User: Which surface of the target, an NlpC/P60 family protein from Pseudomonadota, does this 65-residue minibinder cover?

Target: MSITAAQLESHVGKSMADLCSNGFTSTSQNHCAHYVSHALGLRLGLLCGDMAFATRRTGASIRCDEVYNRLEQRGPWAERPRADDGLLIFVLSRRNVVDGVMQNVPQKHVGIHFGGKVFNFSNGQHKVVADPTVEQFHAKFRGLYAGGDIELFYGVAP

Starting binder: METYEDLVRKFRNPEYRKAQARRFLESLKKYNLTSVTIPEGLSVEEFIDNEIFGNMEERIEVLLR

Modelled complex:
């Protein structure tokens, strides 16, 4: 077990500039997968360092679908392991996960579940936030995303 | 499944955007979403765009494909 509640709480309020040393920190970029990947040491698919030749193959994952699709243990949130601290939690339309493969289409987000809270990067606020409950995290994205089938999925960080 | 292009077309419809903004604001109140503070100077619509797509760069690239 590599991440603690104290570490996650210490992220709240931080920008990607506080968390990434590769300069992939523009407020014009989607950082939901980027944050969780720095927090958990994920290197699945395209990395933040890949945006420049000099830093190629350094840093952490930046694409939500690539993170999900490369996890060996993943699925609907209701089927998650009983020990659920440190799990990735994803929110998107269930129709955008086809035969266990998350599609690279809009309206998807990822956070880290710990102690009933969800730590995640808000692109609109440009900072890490903590949703106090999974239910509030879920309701937030049901309000943001179009469609009536916005559901939760889990992934186990390797 | 909706592509980026499909969503962008919807987001260009002002009535769709107003309904989306209204739905989100209602959710903020109904569920007491304490993690959300819309920055001063942003409309609800702009905030929703930023949350869904990040800022403009990814949307521009997808639209131009």
């Amino acid at each position: 077990m590599s991440i603690t509640a104290a570490q996650l709480e210490s992220h709240v309020g931080k920008s990607m500039a506080d968390l990434c040393s590769n300069g992939f920190t523009s407020t014009s970029q989607n950082h939901c997968a980027h944050y969780v990947s720095h927090a958990l040491g994920l290197r699945l698919g395209l990395l933040c360092g890949d945006m420049a030749f000099a830093t190629r193959r350094t840093g952490a994952s930046i694409r939500c679908d690539e993170v999900y699709n490369r996890l060996e243990q993943r699925g609907p949130w209701a089927e998650r392991p009983r020990a659920d601290d440190g799990l990735l939690i994803f929110v998107l339309s269930r129709r955008n996960v086809v035969d266990g493969v998350m599609q690279n289409v809009p309206q998807k987000h990822v956070g880290i579940h710990f102690g009933g809270k969800v730590f995640n990067f808000s692109n609109g606020q440009h900072k890490v936030v903590a949703d106090p409950t999974v239910e509030q995290f879920h309701a937030k994205f049901r309000g943001l995303y179009a469609g009536g089938d916005i559901e939760l999925f889990y992934g186990v960080a390797p | 499944m909706e592509t980026y292009e499909d969503l962008v077309r919807k987001f260009r419809n002002p009535e769709y955007r107003k309904a989306q903004a209204r739905r989100f604001l209602e959710s903020l109140k109904k569920y007491n979403l304490t993690s959300v503070t819309i920055p001063e100077g942003l409309s609800v619509e702009e905030f929703i765009d930023n949350e869904i797509f990040g800022n403009m760069e990814e949307r521009i690239e997808v639209l131009l494909r």

Advisor: It covers the target's helix from Gln136 to Leu144, the strands and loop from Ser122 to Asp131, and loops around Pro106 and Ser28. All structures and binding outcomes here are computed predictions, not measurements.

User: Binder Leu7 rests against target Pro106 and Gln107. How does L7Y affect binding?

Advisor: Predicted binding is essentially unaltered, so Leu7 stays. Tyrosine keeps both partners, touches target Val105 and hydrogen-bonds to Asn96, but binder Tyr4 loses its packing, perhaps cancelling the gain.

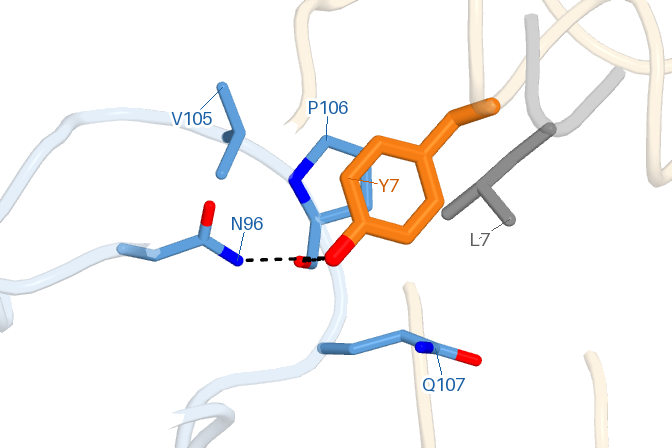
L7Y beside target Asn96, Val105, Pro106 and Gln107, with the old side chain gray, the new orange and target residues blue. Dashes in these pictures mark polar contacts in a single prediction; the discussion ignores those that don't recur across predictions.

User: Binder Glu2 grazes target Val105 and Pro106, while Glu51 hydrogen-bonds to Ser122 and the Asn123 and Gly124 backbone. Is E2D/E51D predicted to bind less well than the working design?

Advisor: Yes, predicted binding is far weaker, with no reliable pose. Aspartate may be too short for Glu51's hydrogen bonds, though E2D could contribute.

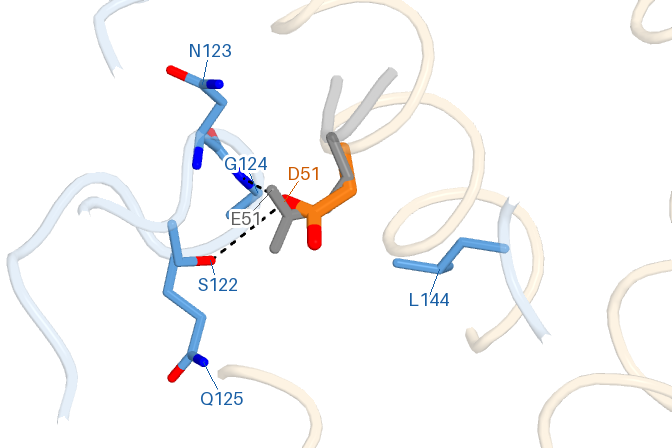
E51D with target Ser122, Asn123 and Gly124.

User: Binder Phe24 lies against target Gly143 and Leu144, and Val36 against Lys140. F24N/V36T is predicted to bind about as well as the working design: true or false?

Advisor: False; it is predicted to bind far worse, without a settled placement. Both substitutions add polarity where nonpolar packing probably matters.

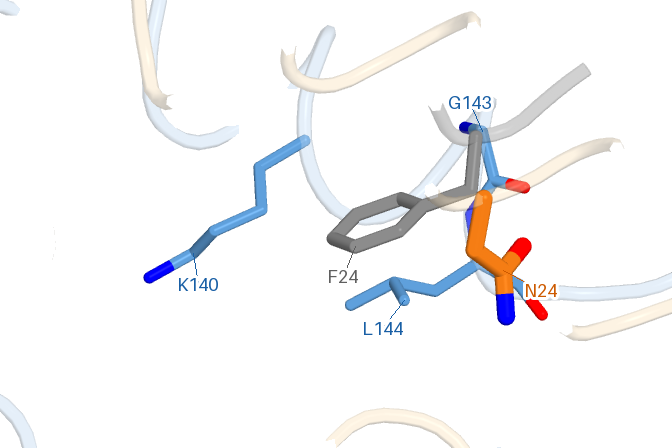
F24N with target Lys140, Gly143 and Leu144.

User: Binder Asn55 makes a backbone hydrogen bond with target Ser28. What happens to affinity if it changes along with Phe24, in F24D/N55V?

Advisor: Predicted affinity falls sharply, and no dependable pose emerges. Burying a charge against target Leu144 is plausibly costly, although valine may also disturb the binder's loop.

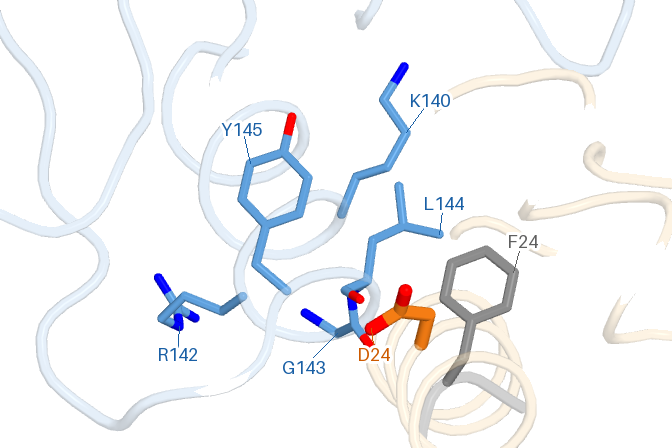
F24D with target Gly143, Leu144 and Tyr145.

User: Binder Ser27 skims target Ala139 and Gly143, and Glu57 hydrogen-bonds to Ser28. Would S27T/E57W make the complex more or less stable?

Advisor: More stable, by prediction, so this becomes the working design. Binder Thr27 packs against target Gly143, while Trp57 finds no lasting partner. The added methyl may fill space beside the glycine, but neither substitution is tested alone.

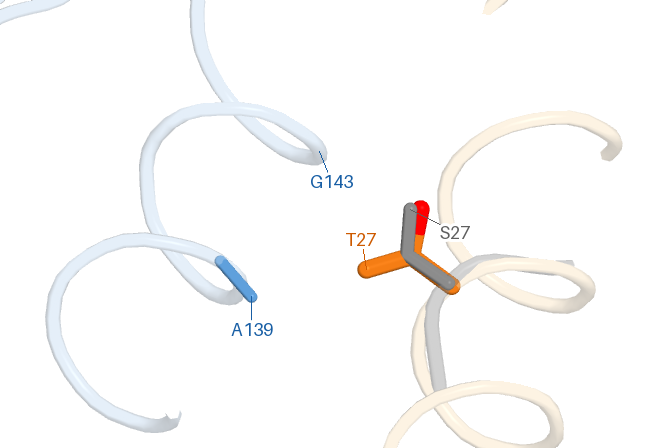
S27T with target Ala139 and Gly143.

User: Binder Glu51 still bonds to target Ser122, while Glu58 has no steady partner. Characterise the effect of E51Y/E58L.

Advisor: Predicted binding suffers badly, leaving no credible pose. A bulky ring probably cannot reproduce the carboxylate's hydrogen bonds, though E58L may share responsibility.

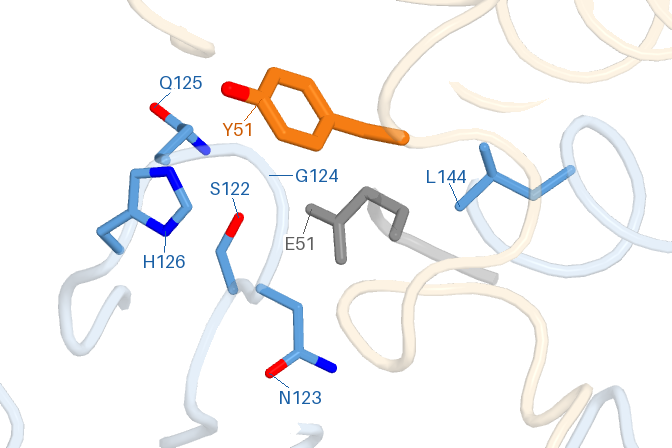
E51Y with target Ser122, Gly124 and His126.

User: Binder Leu7 touches target Pro106 and Gln107, and Thr37's backbone bonds to Gln125. Is L7A/T37V expected to bind less well than the working design?

Advisor: Yes, it is predicted to bind less well. Val37 keeps the backbone bond, but Ala7 reaches only target Pro106. Reduced packing there may be the cost, despite contacts gained elsewhere, or the lost threonine hydroxyl may matter.

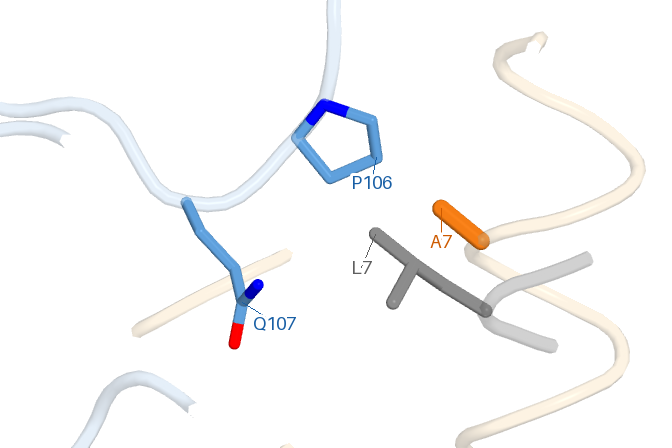
L7A with target Pro106 and Gln107.

User: Binder Tyr4 sits against target Pro106, and Ser35 hydrogen-bonds to Asp131 and, through its backbone, Gln125. Is it true that Y4L/S35V is predicted to bind about as well as the working design?

Advisor: No, it is predicted to bind far worse, with its placement uncertain. Valine has no hydroxyl to offer target Asp131, a plausible cause alongside the loss of Tyr4's ring.

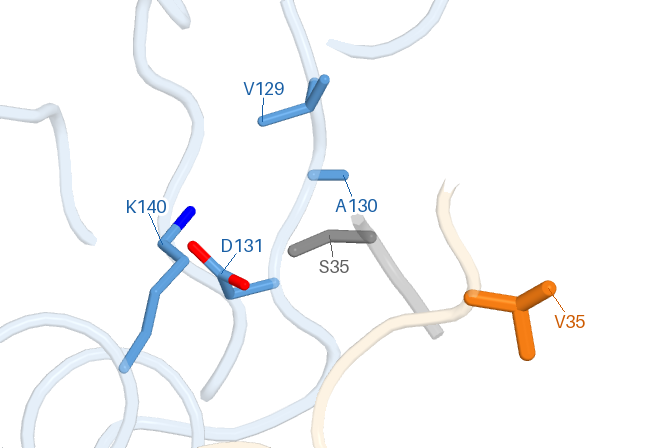
S35V with target Val129, Asp131 and Lys140.

User: Binder Arg23 hydrogen-bonds to target Tyr145's backbone, and Phe47 covers Gly124 and Gln125. What does R23Q/F47I do to affinity?

Advisor: Computed affinity drops steeply, and no convincing pose remains. Glutamine may lack the reach to bond at the end of the target helix, and isoleucine lacks a flat face to lay over glycine.

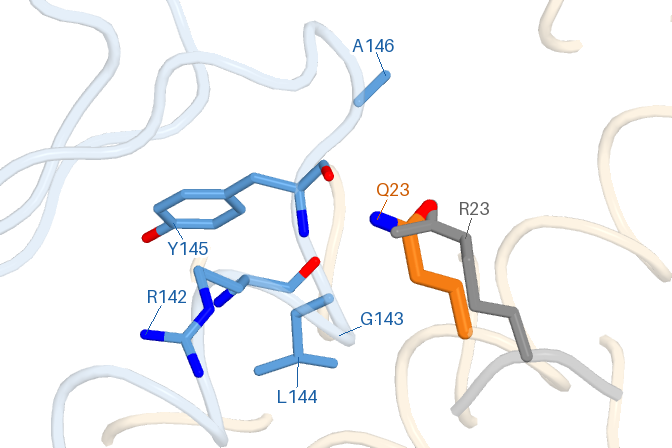
R23Q with target Arg142, Gly143 and Tyr145.

User: Binder Tyr4 meets target Pro106, and binder Thr27 meets Gly143. Is the complex more or less stable with Y4F/T27V?

Advisor: Much less stable, in the prediction, with no trustworthy pose. Each substitution removes a hydroxyl while roughly preserving shape, so at least one hydroxyl may matter, though the working design's contacts don't show why.

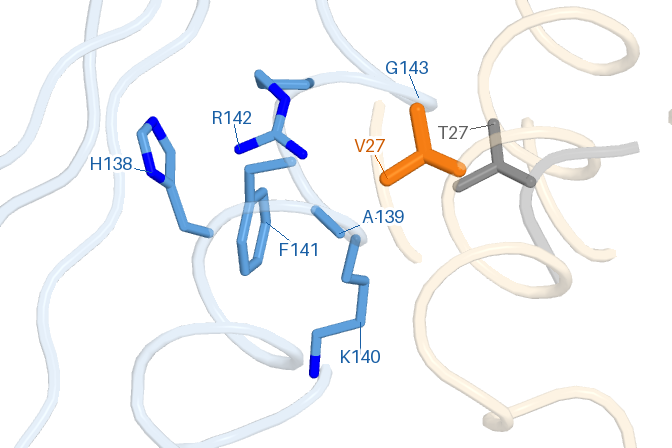
T27V with target Ala139, Arg142 and Gly143.

User: Binder Tyr16 brushes target Ala146, and Glu61 makes no consistent contact. How would you characterise Y16G/E61D?

Advisor: Very unfavourable for predicted binding. Neither new residue holds on to the target, and the small contact shifts elsewhere don't explain the drop. Both glycine and aspartate may weaken the binder's helices.

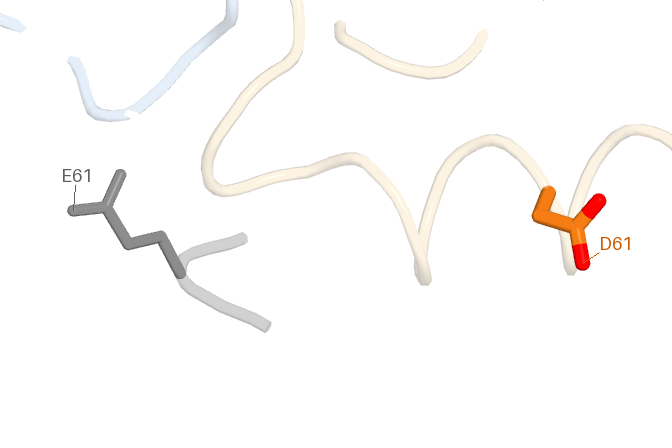
E61D, with no target residue near enough to draw.

User: Binder Leu7 lies on target Pro106 and Gln107, and Phe47 on Gly124 and Gln125. Would you expect L7H/F47D to bind less well?

Advisor: Yes, its predicted binding is far weaker, with no clear pose. Since position 7 accepts tyrosine, replacing Phe47's ring with a charge is the likelier culprit, though histidine isn't cleared.

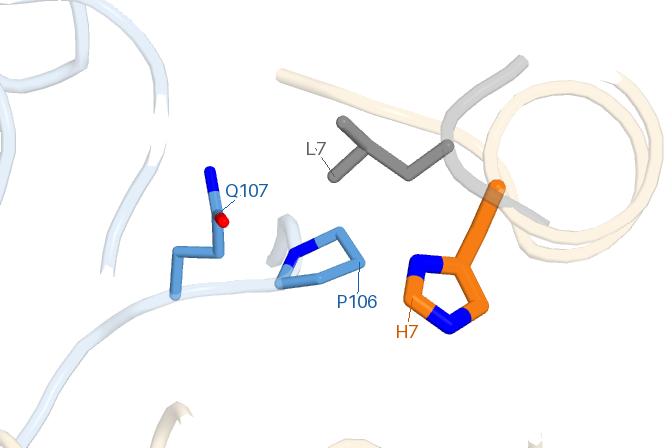
L7H with target Pro106 and Gln107.

User: Binder Ile48 contacts target Leu144, while Glu58 lacks a regular partner. I48V/E58Y and the working design are predicted to bind about equally: true or false?

Advisor: False; the mutant is predicted to bind better and becomes the working design. Val48 still meets target Leu144, Tyr58 makes no steady contact, and binder Tyr4 gains Val105 and a hydrogen bond to Lys108. The binder may seat slightly differently, through either substitution.

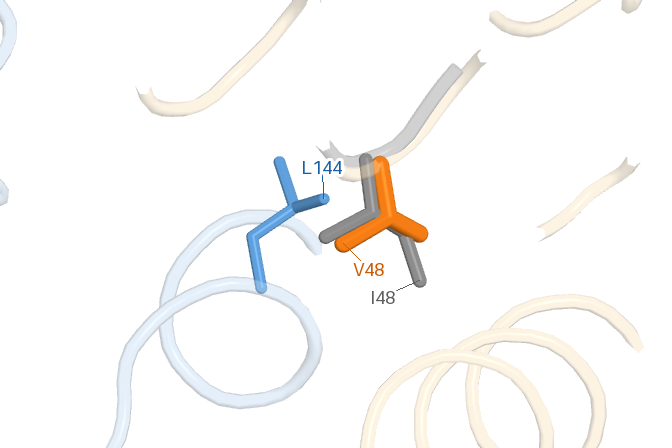
I48V with target Leu144.

User: Binder Ile52 rests on target Tyr145. What happens to affinity with I52V?

Advisor: Predicted affinity rises, and the substitution is carried forward. Val52 packs against target Gln107 instead. Binder Pro39 reaches target Gln125 and Asn55 engages Gln29, although Glu51 loses its bond to Asn123. The smaller side chain may let neighbouring loops settle closer.

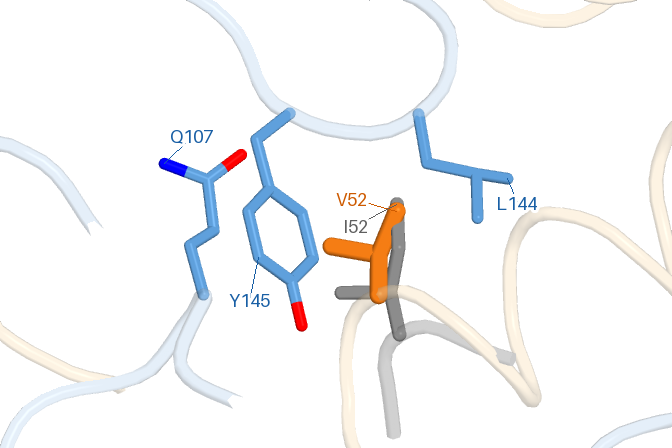
I52V with target Gln107, Leu144 and Tyr145.

User: Binder Asn50 only just reaches target Asn123 and Gly124. Would N50M leave the complex more or less stable?

Advisor: About equally stable, as modelled, so Asn50 stays. Methionine packs against target Gly124, but this probably peripheral contact seems to add little.

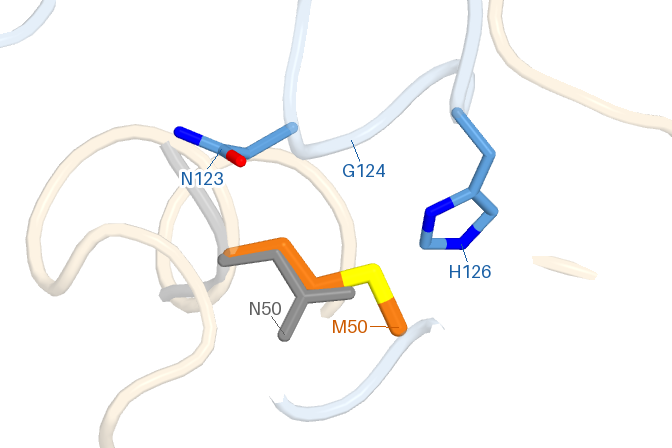
N50M with target Asn123, Gly124 and His126.

User: Binder Glu2 grazes the target's Pro106 loop, and Glu51 bonds to Ser122 and the Gly124 backbone. What is the effect of E2P/E51M?

Advisor: Predicted binding suffers greatly, with no reliable pose. Methionine approximates glutamate's length but lacks its hydrogen-bonding oxygens. That fits the other Glu51 mutants, though each carries a second substitution.

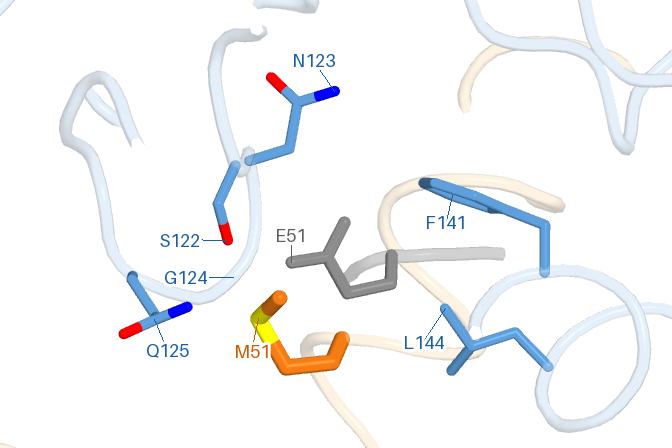
E51M with target Ser122, Gly124 and Leu144.

User: Which design comes out best, and what does this target want?

Advisor: The best carries S27T/I48V/I52V/E57W/E58Y and is predicted to bind far better than the start, with a confidently modelled interface.

Final binder: METYEDLVRKFRNPEYRKAQARRFLETLKKYNLTSVTIPEGLSVEEFVDNEVFGNMWYRIEVLLR

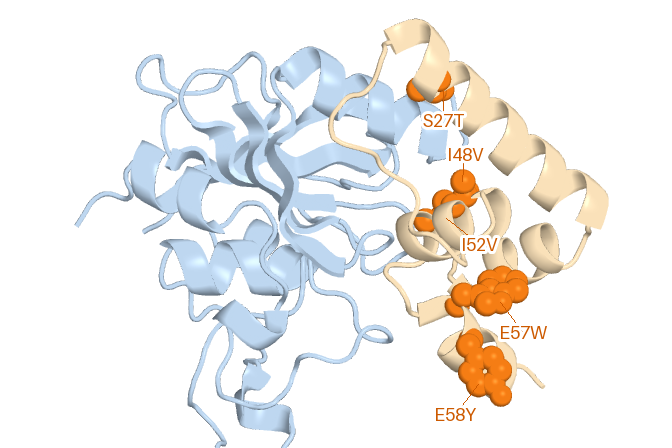
The final complex, target pale blue and binder pale orange, with side chains that differ from the start as orange spheres.

The predictions favor nonpolar cover for the target's Gly143 and Leu144 from binder Phe24 and Val48, with Thr27 alongside, and Phe47's ring over target Gly124 and Gln125. Around the target's Pro106 loop, they favor binder Tyr4, leucine or tyrosine at 7, and valine over isoleucine at 52.

They also favor keeping the polar anchors: binder Glu51 at target Ser122 and Gly124, Ser35 at Asp131 and Lys140, and Arg23 at the backbone ending the target helix.

They disfavor polar or charged replacements for the two interface phenylalanines, removing those anchors, stripping the hydroxyls from binder positions 4 and 27 together, and helix-weakening substitutions. Most of this rests on paired substitutions; among the gains, only I52V is isolated.